Q: How does a small helical protein grip a surface where greasy side chains lie among serines and charges, covering the former without stranding the latter? That is the problem posed by this site on the anti-sigma factor antagonist from Oleidesulfovibrio.

Target: MGGLSVEQQGDILHLGVDGELTQQVVPAIRKQCDKLLEIGVFTHLVVDLSGVPFIDSSGIGLLVSINSRLKGGGKHMLLYRPSDQAVKTLDLVQLLDFFTIIHTEDELLTVVGS

Starting 66-residue minibinder: MLEEIIEIFKSLPPSALDIKKKAAKTVRRYIDFYENGDINEEELDELLDFLLKNMKAAIKKLEEQQ

Backbone model:
């Protein structure tokens, strides 16, 4: 179940993560992300976290790394439907407002249209 | 960046103790992310800058409520 799904619609690249986002799986996901982000032509990356029940420090580190890399390239990362555990974990480390978090397709269209 | 955070720590009044305690804990957590290899040095600097901005905002709000 630990896998990465990829789909692009126009300028929006969608990454779906299914399963825990923790130390055991982050290295593999990071490798896949590195490939996609190196060659991808997009303006926004949507990281769909609706299938992620757990995130640890390695998972947070991955999200920070992707966000930093995209920002350096003039692109934007959005976190889509993080679990209650993920929200609480991000809040504990004072990174909840560091990321752009959305919960609906309408919110996505609003952020991208900005 | 850490240097600027430390200077703010030194200047905080007793009424901002909660801001100071929360910031110190968060600095330690970001340093731990870096030492564990979860983030690199440039990413650590980015998180510390974010924390610094949050600290300044919190201090400003506290002063406005005086």

A: The binder meets this mostly helical site with its second and third helices and the loop between them. Every structure and binding effect discussed here is computed, not measured. Each trial edits the parent, meaning the best binder so far.

Q: The first trial makes p.Thr26His, p.Asp38Ile and p.Glu43Asn. Binder Thr26 hydrogen-bonds to target Gln94, Asp38 to target Ser57 and Ser58, and Glu43 to target Ser65 while touching Val64. What happens?

A: The set is expected to hurt badly. No reliable complex emerges, so lost hydrogen bonds are only a possible cause.

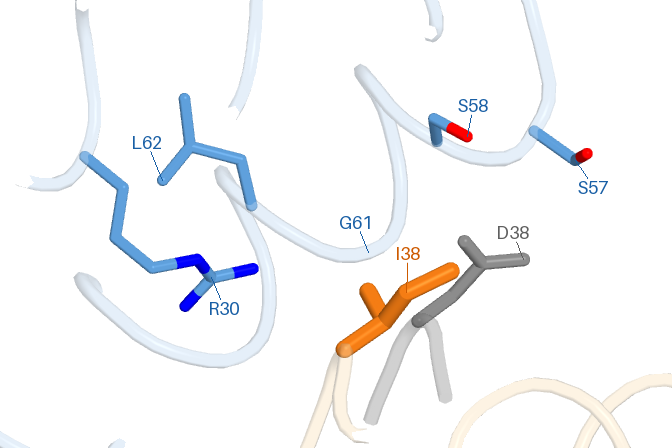
The p.Asp38Ile edit near target Ser57 and Ser58, with the old side chain gray, the new one orange and target residues blue. Only one of the repeated predictions is pictured each time, with dashes for its possible hydrogen bonds; the text counts only contacts that most of the models share.

Q: What about p.Lys22Arg with p.Phe33Met, both in helix 2? Lys22 rests on target Gln94, and Phe33 on target Ser57 and Ile60.

A: This is a better predicted binder and becomes the parent. Arg22 keeps Gln94 and adds a salt bridge and a hydrogen bond to the backbone of target Asp91, while Met33 touches only Ile60. Arginine's broad, charged tip plausibly helps, though neither edit is tested alone.

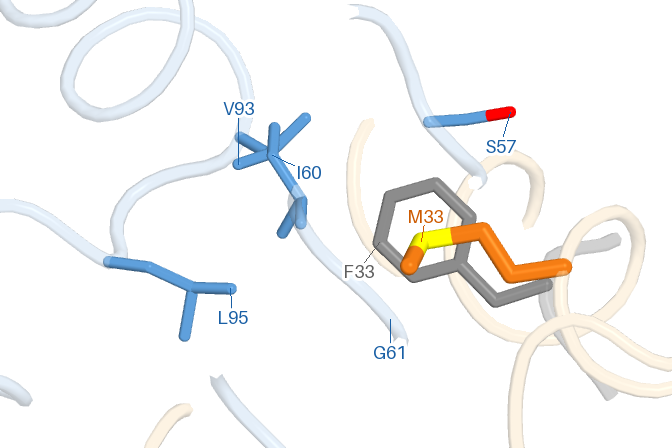
The p.Phe33Met edit with target Ser57, Ile60 and Gly61.

Q: Next come p.Asp38Tyr, p.Asn54Ser and p.Ala58Gln. Loop residue Asp38 bonds to target Ser57 and Ser58, Asn54 grazes target Gln94, and Ala58 has no lasting contact.

A: The combination is predicted to be advantageous and carries forward. Tyr38 lies against both serines, hydrogen-bonds to target Gln23, and bonds through its backbone to target Arg30. Ser54 loses touch with Gln94, while binder Gln58 brushes it. The ring's wider coverage may explain the gain.

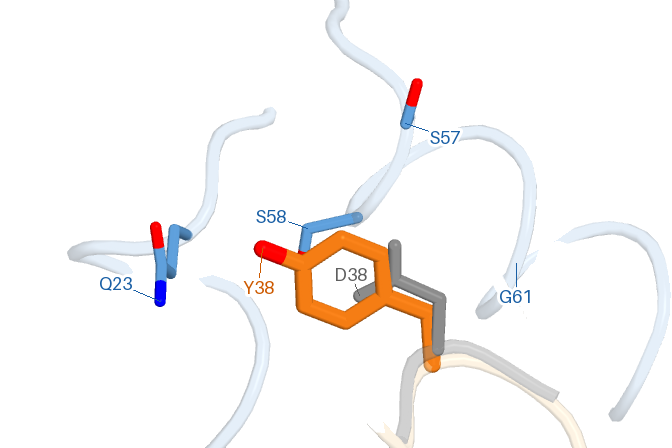
The p.Asp38Tyr edit with target Gln23, Ser57 and Ser58.

Q: And p.Ile39Val, p.Leu62Phe and p.Glu63Leu? Of these, only Ile39 touches the target, at Gly61 and Val64.

A: Predicted binding is about unchanged, so the parent stays. Val39 covers the same residues, suggesting that a smaller branched side chain suffices. The other two remain outside the interface.

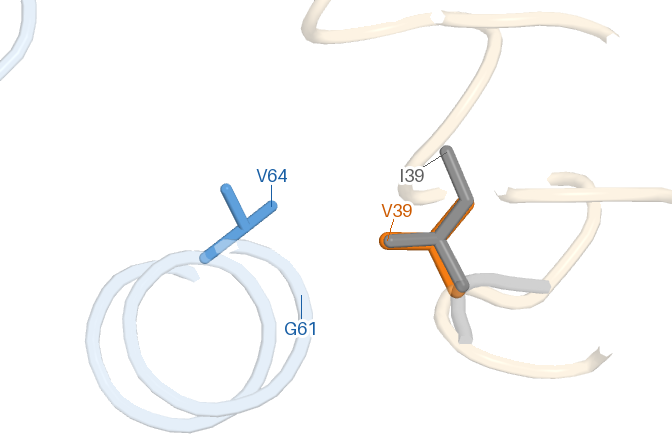
The p.Ile39Val edit with target Gly61 and Val64.

Q: Consider p.Thr26Leu, p.Met33Ile, p.Ile39His and p.Leu47Trp. On the target, Thr26 bonds to Gln94, Met33 touches Ile60, Ile39 covers Gly61 and Val64, and Leu47 sits against Val64, Leu95 and Phe98.

A: Together they are predicted to be severely damaging, with no dependable placement of the binder. Tryptophan may crowd the hydrophobic patch, but any of the four could contribute.

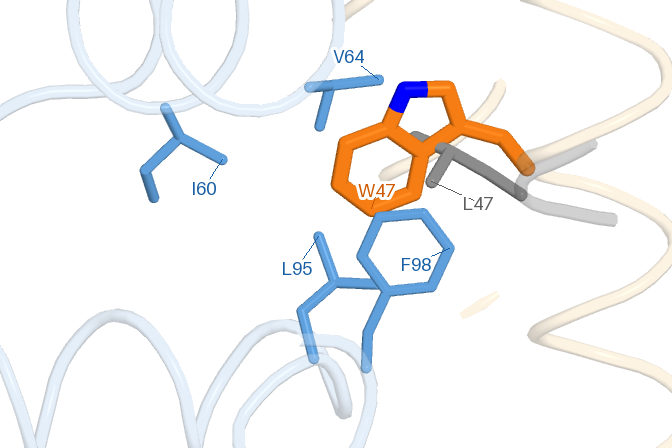
The p.Leu47Trp edit, laid onto the parent's pose, with target Val64, Leu95 and Phe98.

Q: How do p.Glu43Gln, p.Leu47Met and p.Phe50Val fare in helix 3? Glu43 bonds to target Ser65, while Leu47 and Phe50 share target Leu95 and Phe98.

A: They give a far poorer predicted binder that finds no convincing pose. Swapping leucine for a flexible chain while removing the neighboring ring could loosen the hydrophobic packing.

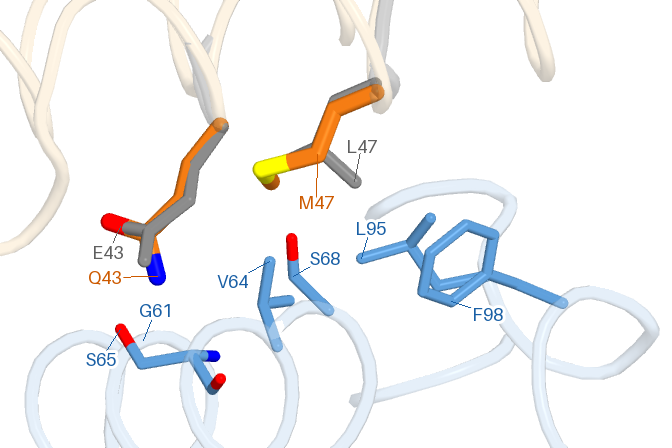
The p.Glu43Gln and p.Leu47Met edits, laid onto the parent's pose, with target Val64, Ser65, Leu95 and Phe98.

Q: Another trial combines p.Arg29Asp, p.Tyr38Phe, p.Glu43Gln and p.Phe50Tyr. The old residues bond to the target's Leu92 backbone, Gln23 and Ser65, respectively, while Phe50 covers Leu95, Asp97 and Phe98.

A: These are predicted to be tolerated, without displacing the parent. Asp29 touches target Val93, and Phe38 and Gln43 trade their side-chain hydrogen bonds for packing. Tyr50 still covers Leu95 and Phe98 and bonds to the latter's backbone, while binder Gln58 gains a bond to Gln94. Unless gains mask losses, the surrendered bonds seem dispensable, which points toward positions 47 and 50 in the previous trial.

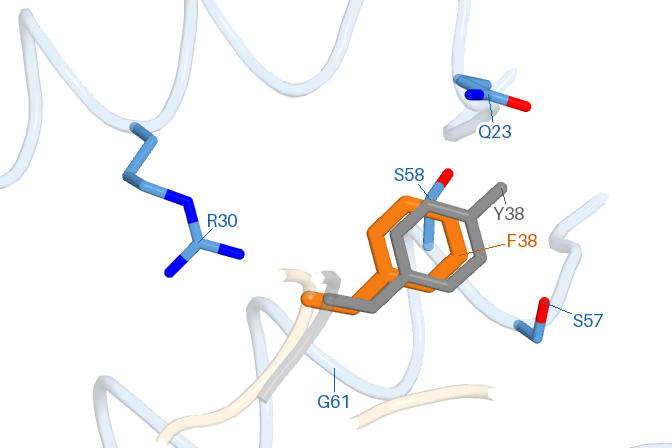
The p.Tyr38Phe edit with target Gln23, Arg30, Ser57 and Ser58.

Q: What of p.Ile8Phe, p.Ser15Glu, p.Arg29Ala and p.Glu42Asp? Only Arg29 contacts the target, resting on Leu92 and bonding to its backbone.

A: This set is expected to help, and it makes the new parent. Ala29 merely grazes target Val93, and the other three stay clear of the target. Elsewhere, binder Thr26 now meets Val93 and binder Gln58 hydrogen-bonds to Gln94. The helices may settle differently, but the contacts do not identify the responsible edit.

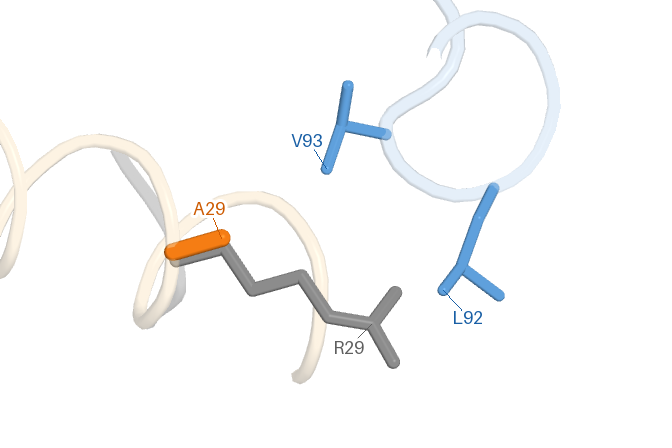
The p.Arg29Ala edit with target Leu92 and Val93.

Q: Suppose p.Glu43Tyr joins p.Glu46Tyr. Glu43 bonds to target Ser65 beside Val64. Glu46 bonds to target Ser68, forms a salt bridge with Lys71 and touches Phe98.

A: The pair is expected to hurt greatly. Tyr43 lies on Ser65 and Ser68 without a hydrogen bond, and Tyr46 touches Ser68 and Phe98 and hydrogen-bonds to Lys71. The salt bridge is gone, and bulky neutral rings probably suit this polar edge less well than carboxylates.

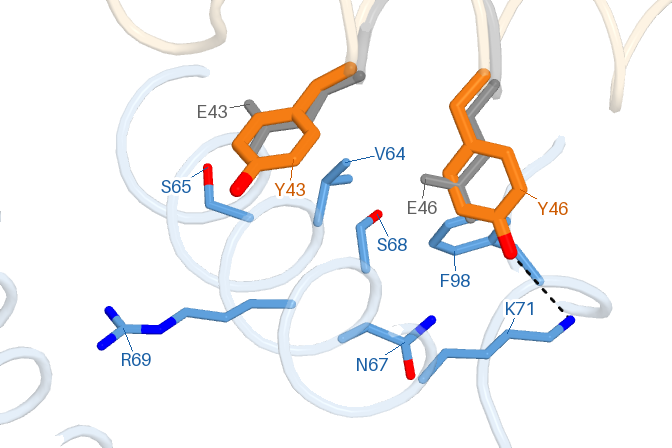
The p.Glu43Tyr and p.Glu46Tyr edits with target Ser65, Ser68, Lys71 and Phe98.

Q: And p.Leu44Phe with p.Ile59Val, at helix 3 positions lacking steady target contact?

A: The prediction hardly moves, and the parent is kept. Neither replacement reaches the target, which likely explains the indifference.

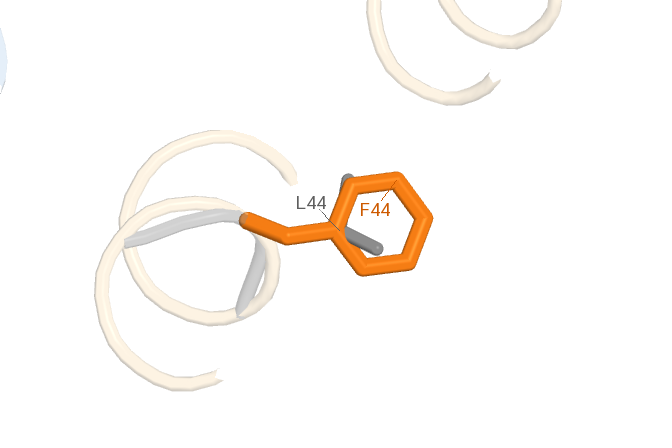
The p.Leu44Phe edit, with no target residue near enough to draw.

Q: Take p.Tyr38His, p.Glu43Pro, p.Leu47Ala and p.Phe50Met. Tyr38 bonds to target Gln23 and Arg30, Glu43 bonds to target Ser65, and Leu47 and Phe50 cover target Leu95 and Phe98.

A: Heavy damage is predicted, and no trustworthy complex forms. Proline can disrupt a helix, and alanine leaves little to cover the hydrophobic patch, so several causes are plausible.

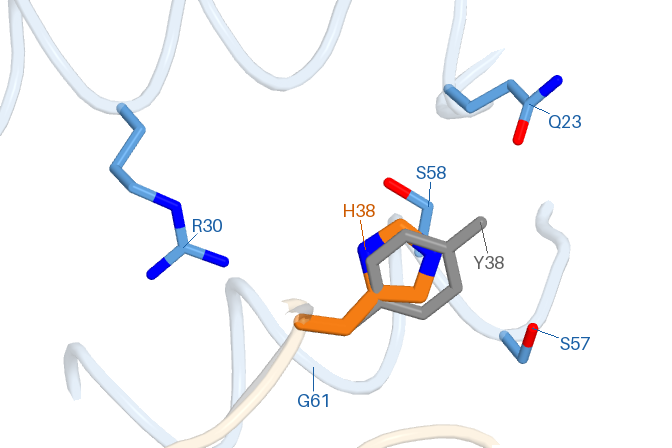
The p.Tyr38His edit, laid onto the parent's pose, with target Gln23, Arg30, Ser57 and Ser58.

Q: What follows from p.Tyr30Ile, p.Met33Leu, p.Glu43Tyr and p.Phe50Ser? Binder Tyr30 bonds to the target's Val93 backbone and, like Phe50, touches Leu95. Met33 meets target Ile60, and Glu43 target Val64 and Ser65.

A: The result is a much poorer predicted binder whose position is uncertain. Removing both rings from Leu95 may be costly, though Tyr43 also appears in an earlier damaging pair.

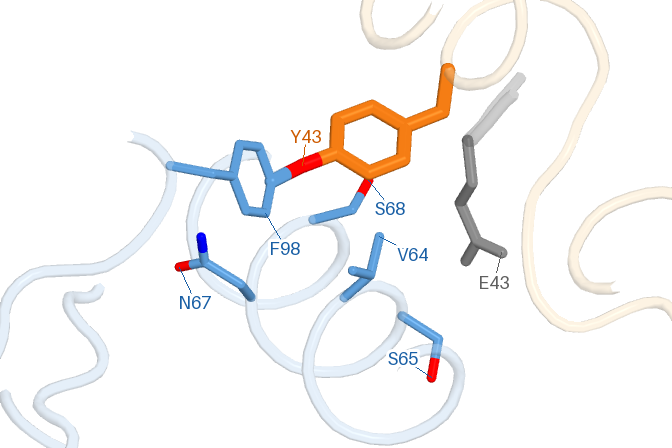
The p.Glu43Tyr edit with target Val64, Ser65 and Ser68.

Q: Now p.Ile5Val, p.Lys20Ala, p.Tyr30Phe and p.Ile59Val. Only Tyr30 engages the target, through the Val93 backbone and Leu95.

A: All four together are predicted to be tolerated, and the parent stands. Phe30 loses the hydrogen bond but stays on Leu95, while the rest make no steady contact. The ring apparently matters more than its hydroxyl.

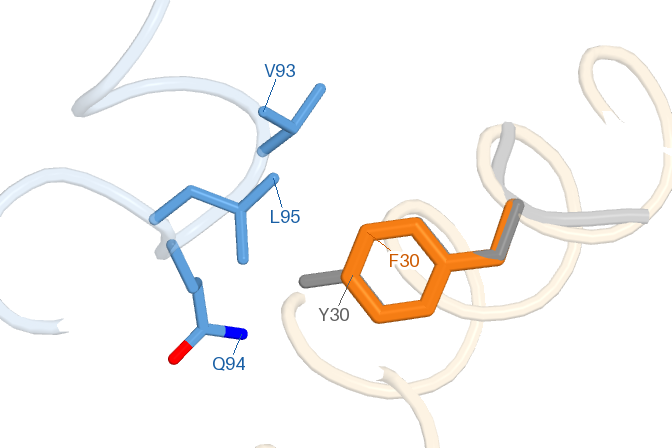
The p.Tyr30Phe edit with target Val93, Gln94 and Leu95.

Q: How about p.Ala23Tyr, p.Met33Lys and p.Glu43Gln? Ala23 skims target Gln94, Met33 rests on target Ile60, and Glu43 bonds to target Ser65.

A: They are expected to hurt substantially, leaving no credible pose. Since Gln43 is tolerated in another combination, suspicion falls on a charge beside hydrophobic Ile60 or on added bulk at position 23.

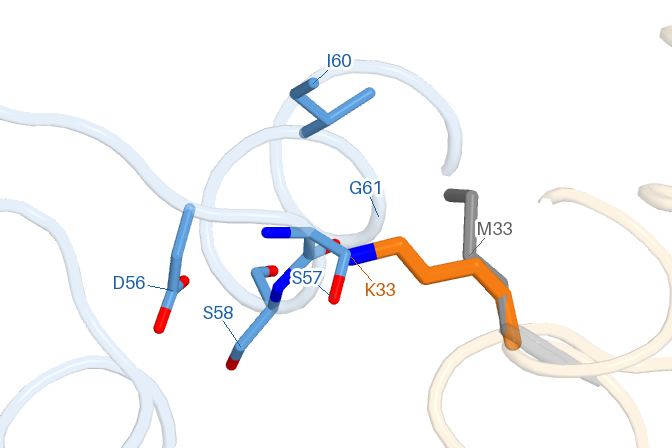
The p.Met33Lys edit, laid onto the parent's pose, with target Ser57, Ile60 and Gly61.

Q: What if p.Tyr30Phe and p.Ile39Val are paired? Tyr30 meets target Val93 and Leu95, and Ile39 meets target Gly61 and Val64.

A: The expected effect is neutral, so neither is adopted. Phe30 keeps Leu95 without the Val93 bond, and Val39 keeps both partners, although binder Glu43 slips off Val64. Preserved hydrophobic coverage seems to be enough.

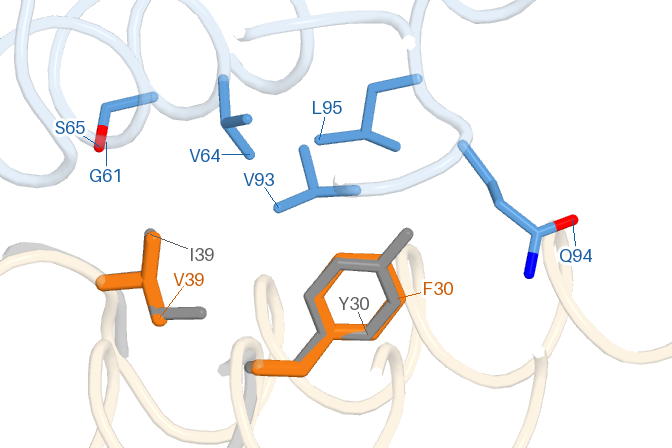
The p.Tyr30Phe and p.Ile39Val edits with target Gly61, Val64, Val93 and Leu95.

Q: Next are p.Ala29Asp, p.Glu43Trp, p.Glu46Phe and p.Gln58Thr. Ala29 brushes target Val93, the glutamates bond to target Ser65, Ser68 and Lys71, and Gln58 bonds to target Gln94.

A: This is a far poorer predicted binder, with no well-defined complex. Rings again replace both glutamates, a likelier cause than Asp29, which an earlier combination tolerates. Thr58 may also contribute.

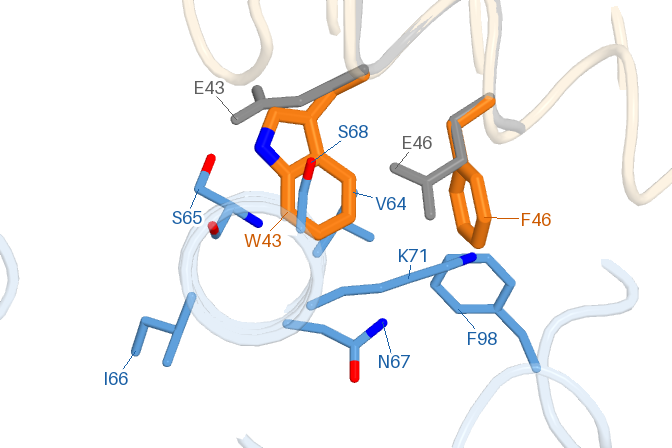
The p.Glu43Trp and p.Glu46Phe edits, laid onto the parent's pose, with target Ser65, Ser68 and Lys71.

Q: And p.Met33Gln with p.Gln58Phe? Met33 touches target Ile60, and Gln58 hydrogen-bonds to target Gln94.

A: The pair is predicted to be strongly damaging. Gln33 bonds to the target's Ser57 backbone instead of covering Ile60, and Phe58 makes no lasting contact. Binder Arg22 also loses its salt bridge to Asp91, and Glu43 its contact with Val64. The new bond probably cannot repay these scattered losses.

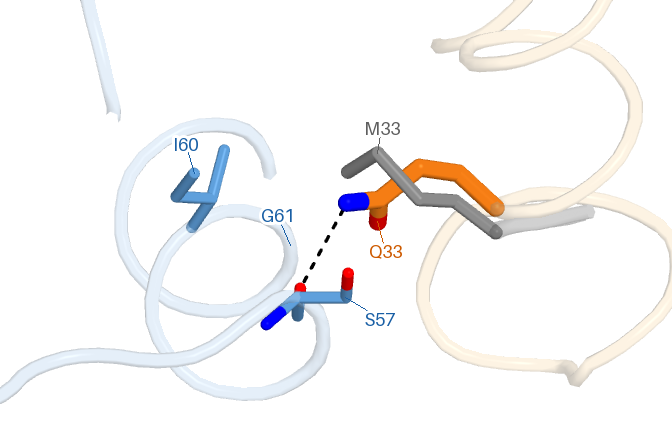
The p.Met33Gln edit with target Ser57, Ile60 and Gly61.

Q: Which design is best overall?

A: It is the parent carrying p.Ile8Phe, p.Ser15Glu, p.Lys22Arg, p.Arg29Ala, p.Phe33Met, p.Asp38Tyr, p.Glu42Asp, p.Asn54Ser and p.Ala58Gln. It is a far better predicted binder than the start, with a confidently modelled interface.

Final sequence: MLEEIIEFFKSLPPEALDIKKRAAKTVRAYIDMYENGYINEDELDELLDFLLKSMKAQIKKLEEQQ

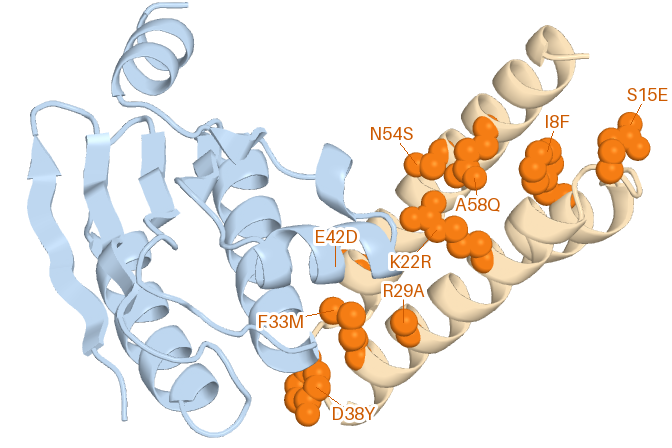
The final complex, with the target pale blue, the binder pale orange and side chains that differ from the start as orange spheres.

Q: What does this target want from a binder?

A: The predictions favor hydrophobic coverage of target Ile60, Val64, Leu95 and Phe98, supplied by binder Met33, isoleucine or valine at 39, Leu47, and phenylalanine or tyrosine at 30 and 50. They also favor an aromatic ring at 38 over target Ser57 and Ser58. Around the rim, they favor binder Arg22 facing target Asp91, Thr26 and Gln58 facing Gln94, and Glu43 and Glu46 facing Ser65, Ser68 and Lys71, with glutamine tolerated at 43 in one combination. Position 29 can be small.

Because the edits come in groups, the warnings are inferences. The predictions disfavor replacing Leu47, removing the rings at 30 or 50, putting polar or charged side chains at 33, and swapping the glutamates at 43 and 46 for aromatics.